# Reshaping a nanobody interface against cytochrome c

The starting design was a 112-residue nanobody, modelled against loops and helical segments of cytochrome c from a Leptospiraceae bacterium. All structures and binding changes described here came from prediction, not measurement.

Target sequence: MIRCFPLVLVLFAFCGDPLEEPAVAKYREGLKADQLQGFDAYARNNCHGCHGLNGDGTGPLNAGHRYSIPDFRNADTFRNGSDVSSIQHSIEFGVKNGKTGMQAYQNIPVEKREKIAEYIHSLANP

Starting nanobody: EVQLVESGGGLVQAGGSLRLSCVASGISIGFHYVAWYRQPPGNERDWVATIFGSITVYADSVKGRFTVSRDNAKNTLYLQMNSLEPEDTATYYCWDWSVEIWGQGTLVTVSS

Computed backbone of the complex, before any changes:
């Protein structure tokens, strides 16, 4: 019996890797080589759902504008600082913003959180 | 040709239920980020609900009353609307965020 991650490569396209989503794949084609590891971790952890592919806060999960989300392209919008270590801290412990803050992501391994933070930092420092 | 076609709208009394369908053709929507919007008469289009992978989110005004779902075998997005109120009267649209295509809409009228 074969599960949704089967032995045949052609069937893997249907198991839901965020990098295979058409808009994600298209956006990724325009990234610089040093952004790819961070972006891949960002997308595979669904950060773009709220923050958008380019970090502008317009992801599909924020379609109603129900969250006050920083625009990562503007360092002045970060609540806890915009350097890589501060961004990693925000991912690890979350960000309080009344009822609309960001949850903690301690379940993401530290090396992936650091790569995500590097991608986010790159959006404010192109 | 890529199309999204909504159906299932109609006239219903307050407290009633409707299920809307949005059938995609020309593309598979199985991994796509998809949503329902509605446009009340004389107003702008408002967000209703989104499917993002395994995550579903709803506007506060419909939470607990509306349920969005997807049947990938039928290439169809659904909106189950329960406990309908006159304020739910609108043209309902499906939206495919991944390829930026709107459906044509289906009118829902809720009478008191």
């Amino acid at each position: 019996m074969i599960r949704c991650f089967p032995l045949v490569l052609v069937l893997f396209a249907f198991c839901g890797d965020p990098l295979e989503e058409p808009a994600v794949a298209k956006y990724r084609e325009g990234l610089k080589a040093d952004q790819l590891q961070g972006f891949d971790a960002y997308a595979r952890n669904n950060c773009h759902g709220c923050h958008g592919l380019n970090g502008d806060g317009t992801g599909p999960l924020n379609a109603g504008h129900r969250y006050s989300i920083p625009d990562f392209r503007n360092a002045d919008t970060f609540r806890n600082g915009s350097d890589v270590s501060s961004i990693q801290h925000s991912i690890e412990f979350g960000v309080k913003n009344g009822k609309t803050g960001m949850q903690a992501y301690q379940n993401i391994p530290v090396e992936k959180r650091e790569k995500i933070a590097e991608y986010i930092h790159s959006l404010a420092n192109p | 040709e890529v199309q999204l076609v909504e159906s299932g709208g109609g006239l219903v009394q307050a407290g009633g239920s409707l299920r809307l369908s949005c059938v995609a053709s020309g593309i598979s929507i199985g991994f796509h980020y998809v949503a329902w919007y509605r446009q009340p008469p004389g107003n702008e289009r408002d967000w209703v609900a989104t499917i993002f992978g395994s995550i579903t989110v709803y506007a506060d005004s419909v939470k607990g009353r509306f349920t969005v779902s997807r049947d990938n075998a039928k290439n169809t997005l659904y909106l189950q609307m329960n406990s309908l109120e006159p304020e739910d009267t609108a043209t309902y649209y499906c939206w495919d965020w991944s390829v930026e295509i709107w459906g044509q809409g289906t009118l829902v009228t809720v009478s008191s």

Residues are numbered sequentially along each chain, not by an antibody scheme. The binder's Tyr33 (CDR1), Thr50 and Phe52 (CDR2) and Trp97 (CDR3) gathered around target Pro60, while its Ile55 and Val57 covered the neighbouring Leu61. Binder Ser98 hydrogen-bonded to target Glu21. From the framework, Trp47 lay against target Ala63 and Gly64, and Asp60 formed a salt bridge with target Arg66.

## Around the target's Pro60 loop

With Y33R, the binder was predicted to hold the target far less firmly. Tyr33 had rested against target Glu21, His48 and Pro60 and hydrogen-bonded to His48. The arginine variant had no reliable pose, suggesting that a flexible, charged chain could not stand in for the ring.

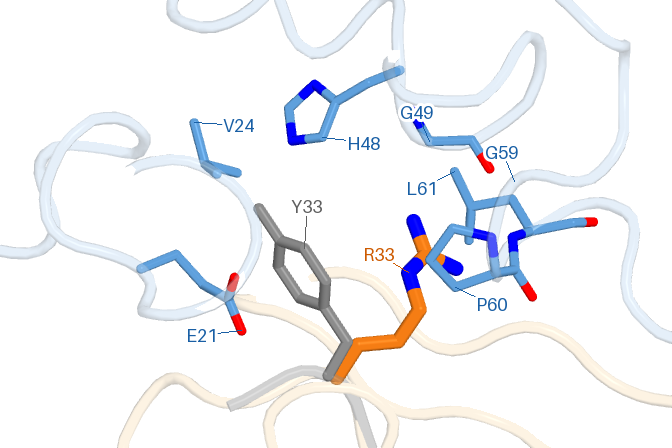
Y33R overlaid on the earlier pose, with the old side chain gray, the new one orange and target residues, including Glu21, His48 and Pro60, blue. Dashes in these pictures mark polar contacts in a single prediction; the discussion ignores those that don't recur across predictions.

In the T50L variant, predicted recognition was much poorer than in the running best, still the starting design. Thr50 had touched target Pro60 and hydrogen-bonded to its backbone. Leucine is larger and lacks the hydroxyl, either of which may explain why the variant could not be placed with confidence.

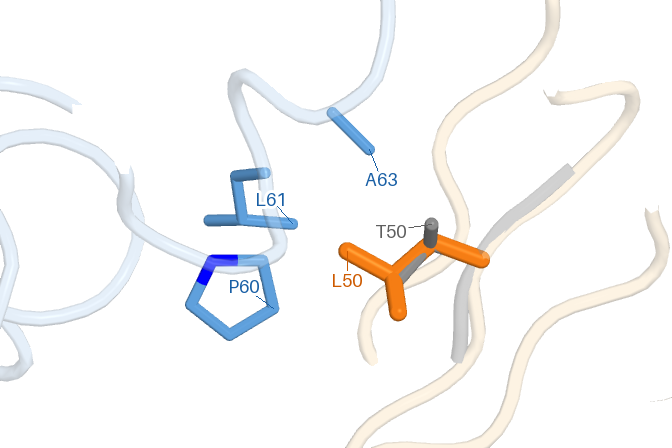
T50L overlaid on the earlier pose, beside target Pro60, Leu61 and Ala63.

Modelling placed V57N/W97Y far below the running best. Val57 had leaned on target Leu61, and Trp97 on Ala23, Leu53 and Pro60. Both substitutions reduced hydrophobic surface, but no dependable pose emerged, and neither could be blamed alone.

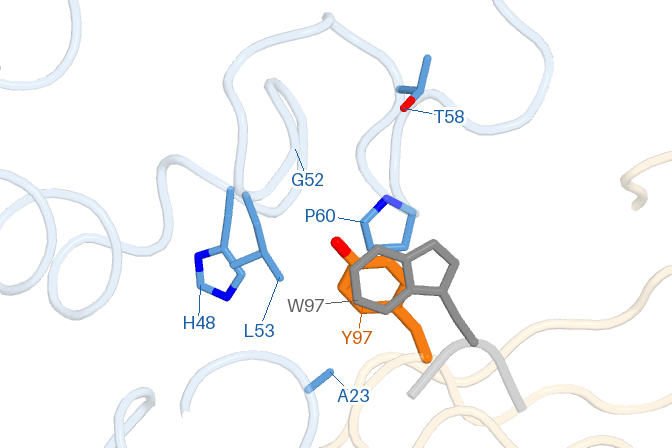
W97Y near target Ala23, Leu53 and Pro60.

## CDR1 and CDR3 near the target's Gly16 to Val24 stretch

Once F31N was introduced, the nanobody became a tighter binder in the prediction. In CDR1, Phe31 had lain against target Gly16, whereas Asn31 only grazed Phe14, Cys15, Gly16 and Glu21. A small polar residue may suit this lightly engaged site, although such faint contacts did not explain the gain. F31N was carried forward.

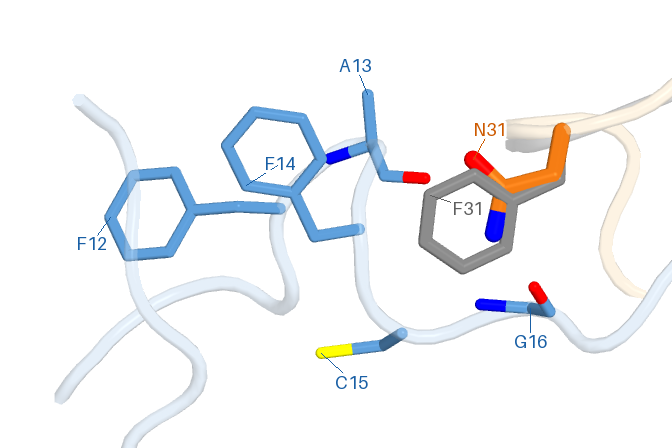
F31N near target Phe14, Cys15 and Gly16, with the old binder overlaid on the new pose.

With E100R in place, the target was expected to be engaged much worse than by the running best. Glu100 in CDR3 had touched target Ala23, and the variant's placement was uncertain. The charge reversal may have been responsible, but a contact with alanine offered little explanation.

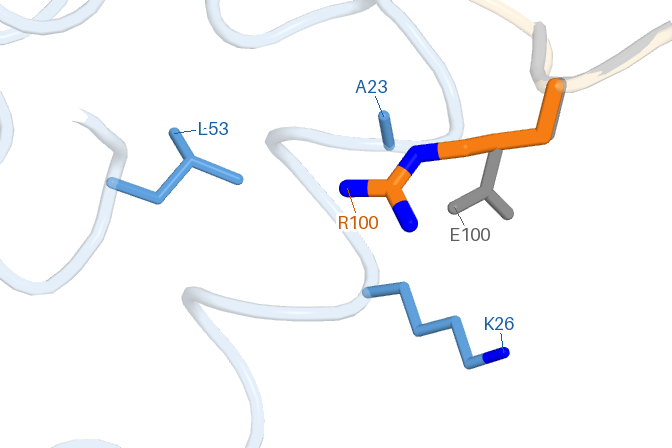
E100R overlaid on the earlier pose, near target Ala23, Lys26 and Leu53.

With T50S/S98L, the modelled hold on the target was far less firm. Thr50 had contacted target Pro60 and Leu61, while Ser98 had hydrogen-bonded to Glu21 and, backbone to backbone, to Ala23. The step removed a methyl group at one site and a hydroxyl at the other. It yielded no trustworthy pose, and the two effects could not be separated.

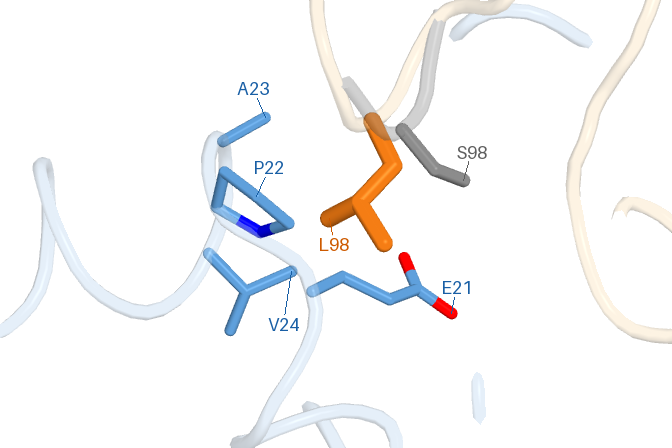
S98L overlaid on the earlier pose, beside target Glu21, Ala23 and Val24.

In the H32Y variant, computed recognition was far poorer than in the running best. His32 in CDR1 had only brushed target Glu21, and Tyr32 pressed against it more fully. That contact did not account for the loss, which showed that closer packing need not improve a design.

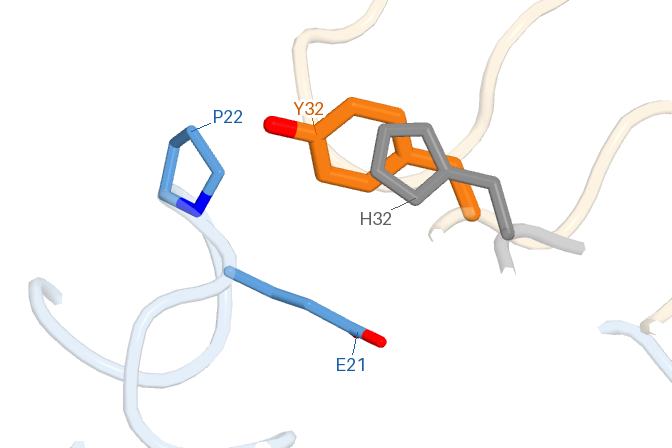
H32Y beside target Glu21 and Pro22.

The prediction for S98Y put it above the running best. Tyr98 gave up serine's hydrogen bond to target Glu21 but still touched that residue and kept the backbone bond to Ala23. It also reached Val24 and hydrogen-bonded to His48, so its long, hydroxyl-tipped ring probably helped by bridging two target segments. Elsewhere, binder His32 gained a hydrogen bond to Glu21, and binder Trp97 lost contact with Ala23. S98Y joined F31N in the running best.

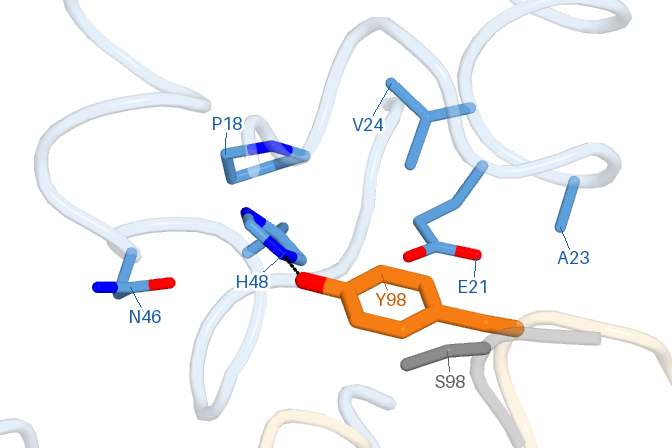
S98Y among target Glu21, Ala23, Val24 and His48.

Once N31R/Y98I was introduced, predicted binding became much weaker. Asn31 had made only glancing contacts, whereas Tyr98 had linked target Glu21, Ala23, Val24 and His48. No convincing pose remained. Isoleucine's inability to hydrogen-bond to His48 was a plausible cause, but the arginine may also have contributed.

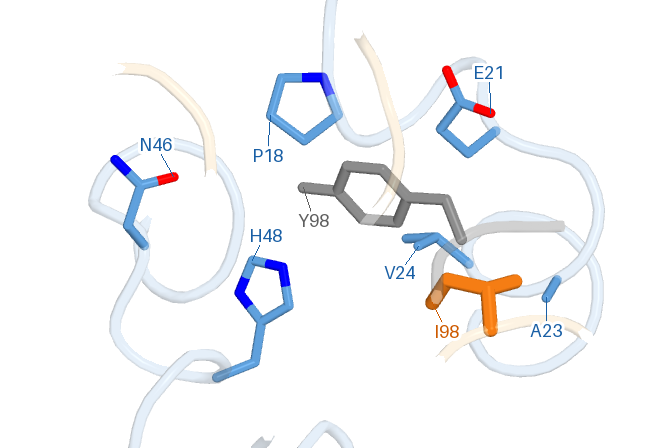
Y98I among target Glu21, Val24 and His48.

## CDR1 and CDR2 facing target Glu21 and Asn46

With H32R in place, the modelled target was engaged far worse than by the running best. Arg32 replaced histidine's hydrogen bond and packing at target Glu21 with a salt bridge. Meanwhile, binder Trp47 lost target Gly64, and target Ala23 lost both its backbone bond to binder Tyr98 and its contact with Glu100. Accommodating the longer side chain apparently cost more than the charge pair returned.

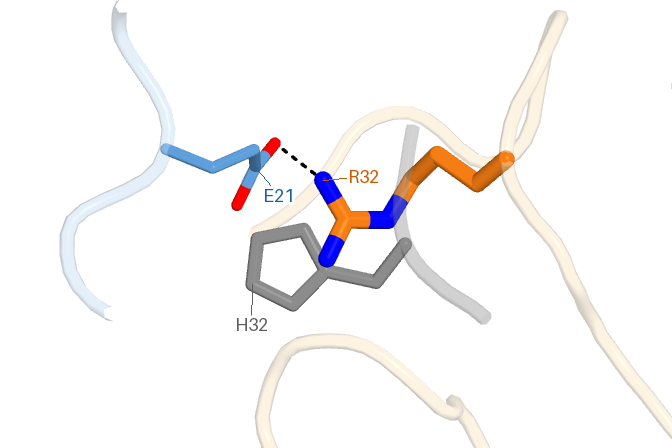
H32R beside target Glu21.

With H32E/Y33W, the binder was expected to hold the target much less firmly. His32 had bonded to target Glu21, and Tyr33 by now hydrogen-bonded to Asn46 and rested on Gly49, Pro60 and Leu61. The variant found no well-defined position. Glutamate may have repelled Glu21, or tryptophan may have been too bulky, but neither was tested alone.

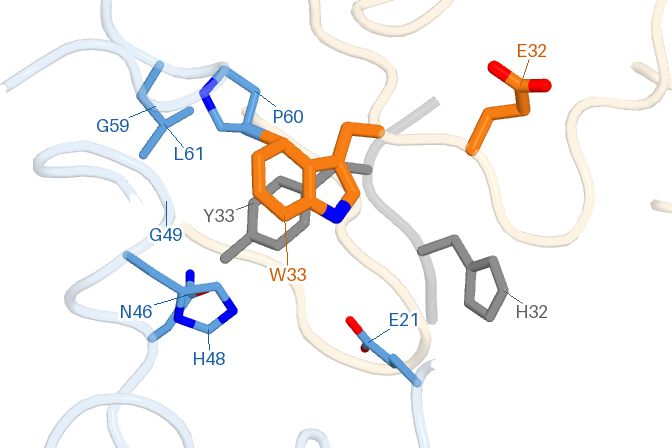
H32E/Y33W near target Glu21, Asn46, Gly49, Pro60 and Leu61.

In the Y33F/G53R variant, predicted recognition improved over the running best. Phe33 kept the ring's contacts with target Gly49, Pro60 and Leu61 while losing the hydrogen bond to Asn46. In CDR2, Gly53 had made no steady contact, and Arg53 just reached Asn46. The tyrosine hydroxyl seemed dispensable in this pairing, though neither substitution could take the credit alone. Both were carried forward.

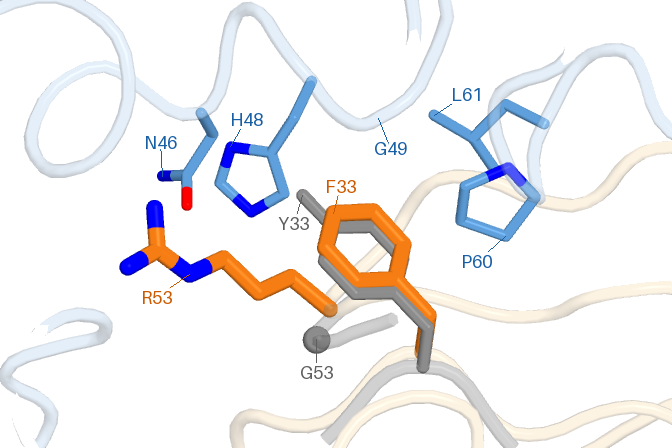
Y33F/G53R near target Asn46, Gly49, Pro60 and Leu61.

## CDR2 and CDR1 across target Leu61, Pro60 and Glu21

Modelling ranked V57S below the running best. Valine's packing against target Leu61 gave way to a hydrogen bond from serine to that residue's backbone. The new bond, which must compete with water, probably did not repay the lost hydrophobic contact.

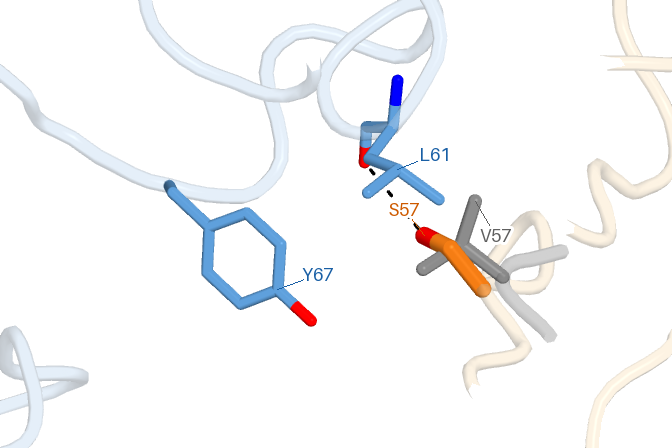
V57S beside target Leu61 and Tyr67.

Once F33S was introduced, the nanobody was predicted to be a far weaker binder. Ser33 kept target Pro60 but lost Gly49 and Leu61, and the pose shifted. Binder His32 left target Glu21 for Pro22, binder Trp97 lost His48, and binder Phe52 picked up His48 and Gly49. The ring at position 33 thus appeared to set how the nanobody sat.

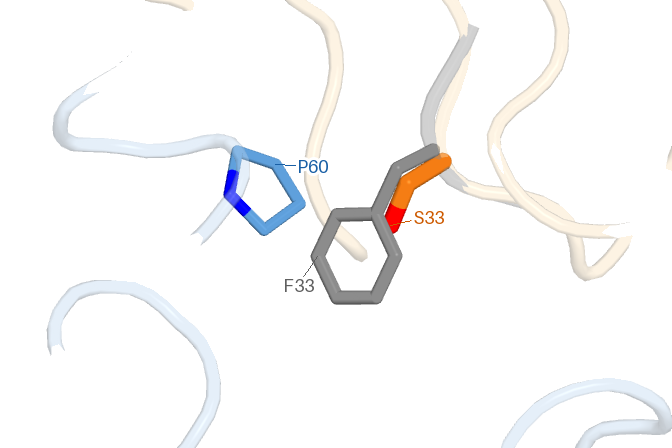
F33S beside target Pro60, with the old binder overlaid on the new pose.

With T50I in place, computed engagement was worse than for the running best. Ile50 lost threonine's hydrogen bond to the backbone of target Pro60 and only skimmed Pro60, Leu61 and Ala63. Binder Val57 traded target Leu61 for Arg66, while binder Asp60 lost its salt bridge and Tyr98 its backbone bond. Together with T50L, this suggested a site suited to a small hydrogen-bond donor.

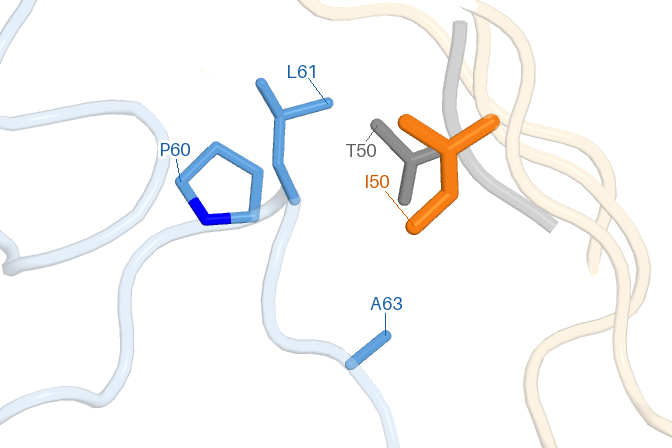
T50I beside target Pro60, Leu61 and Ala63.

With V57E, the binder was predicted to hold the target about as firmly, and valine was retained. Glu57 preserved the contact with target Leu61 and added packing and a hydrogen bond with Tyr67. Unlike serine, glutamate has a carbon stem that may have been long enough to replace valine's packing, though the added bond brought no net gain.

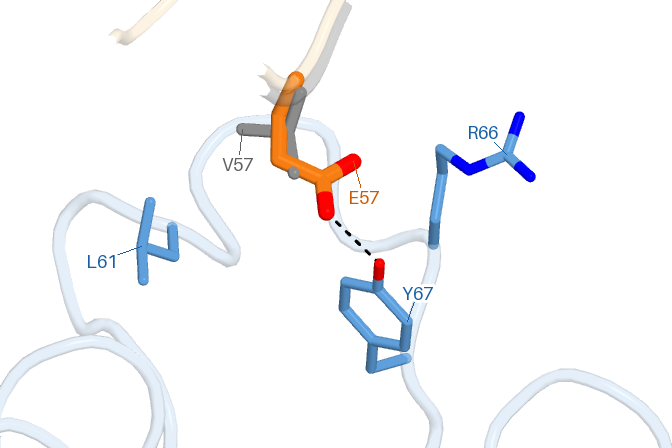
V57E near target Leu61, Arg66 and Tyr67.

In the H32K variant, modelled recognition was poorer than in the running best. Lys32 still lay against target Glu21 and exchanged histidine's hydrogen bond for a salt bridge. Since tyrosine and arginine had also fared worse, histidine's compact shape seemed to matter more than complementary charge.

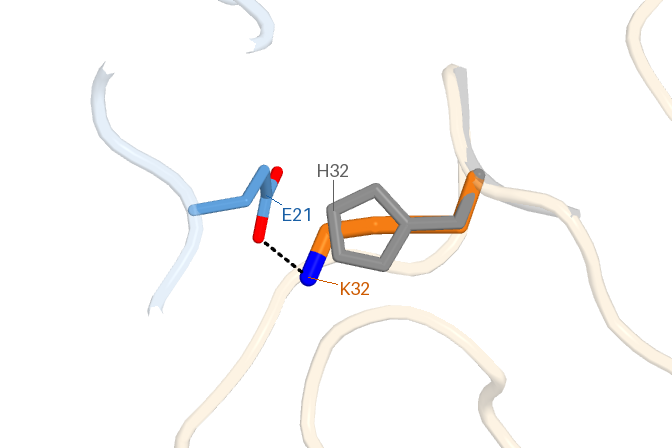
H32K beside target Glu21.

The prediction for I55V was about level with the running best, so isoleucine stayed. Both side chains rested on target Leu61, suggesting that this CDR2 contact did not need isoleucine's extra carbon.

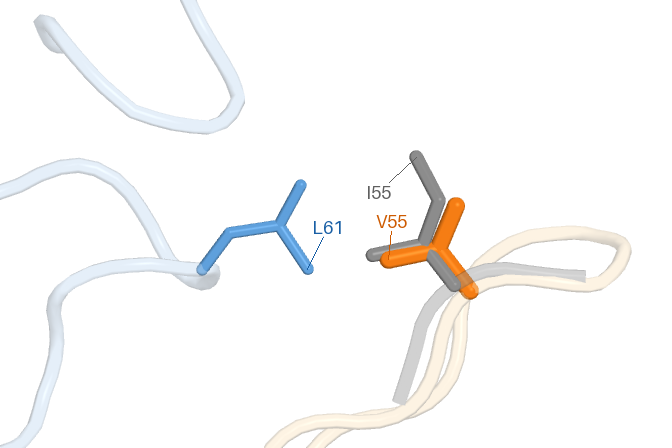
I55V beside target Leu61.

## The interface as a whole

The best design overall carried F31N/Y33F/G53R/S98Y. It was predicted to bind far better than the starting design, with a confidently modelled interface in which Asn31 now hydrogen-bonded to the backbone of target Gly16.

Final nanobody: EVQLVESGGGLVQAGGSLRLSCVASGISIGNHFVAWYRQPPGNERDWVATIFRSITVYADSVKGRFTVSRDNAKNTLYLQMNSLEPEDTATYYCWDWYVEIWGQGTLVTVSS

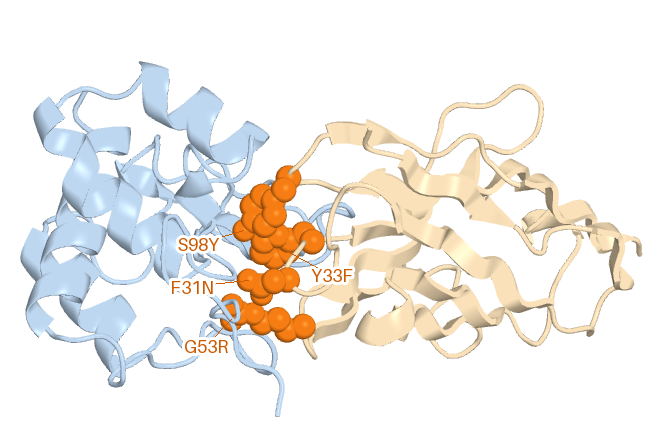
The final complex, with the target pale blue, the binder pale orange and the side chains changed by F31N/Y33F/G53R/S98Y as orange spheres.

The predictions favored a binder that enclosed target Pro60 and Leu61 with a phenyl ring at position 33, threonine at 50 and enough hydrocarbon at 55 and 57 to cover the leucine. Binder Trp97, Trp47 and the salt-bridging Asp60 completed that face, though none was varied alone. Toward target Gly16, Glu21 and His48, the predictions preferred asparagine over phenylalanine at 31, histidine at 32 and a bridging tyrosine at 98.

They disfavored removing the ring at 33, placing larger aliphatic residues at 50, lengthening the side chain at 32, shrinking 57 to serine and replacing Glu100 with arginine. A new salt bridge or hydrogen bond was generally a poor trade when it displaced the packing already in place.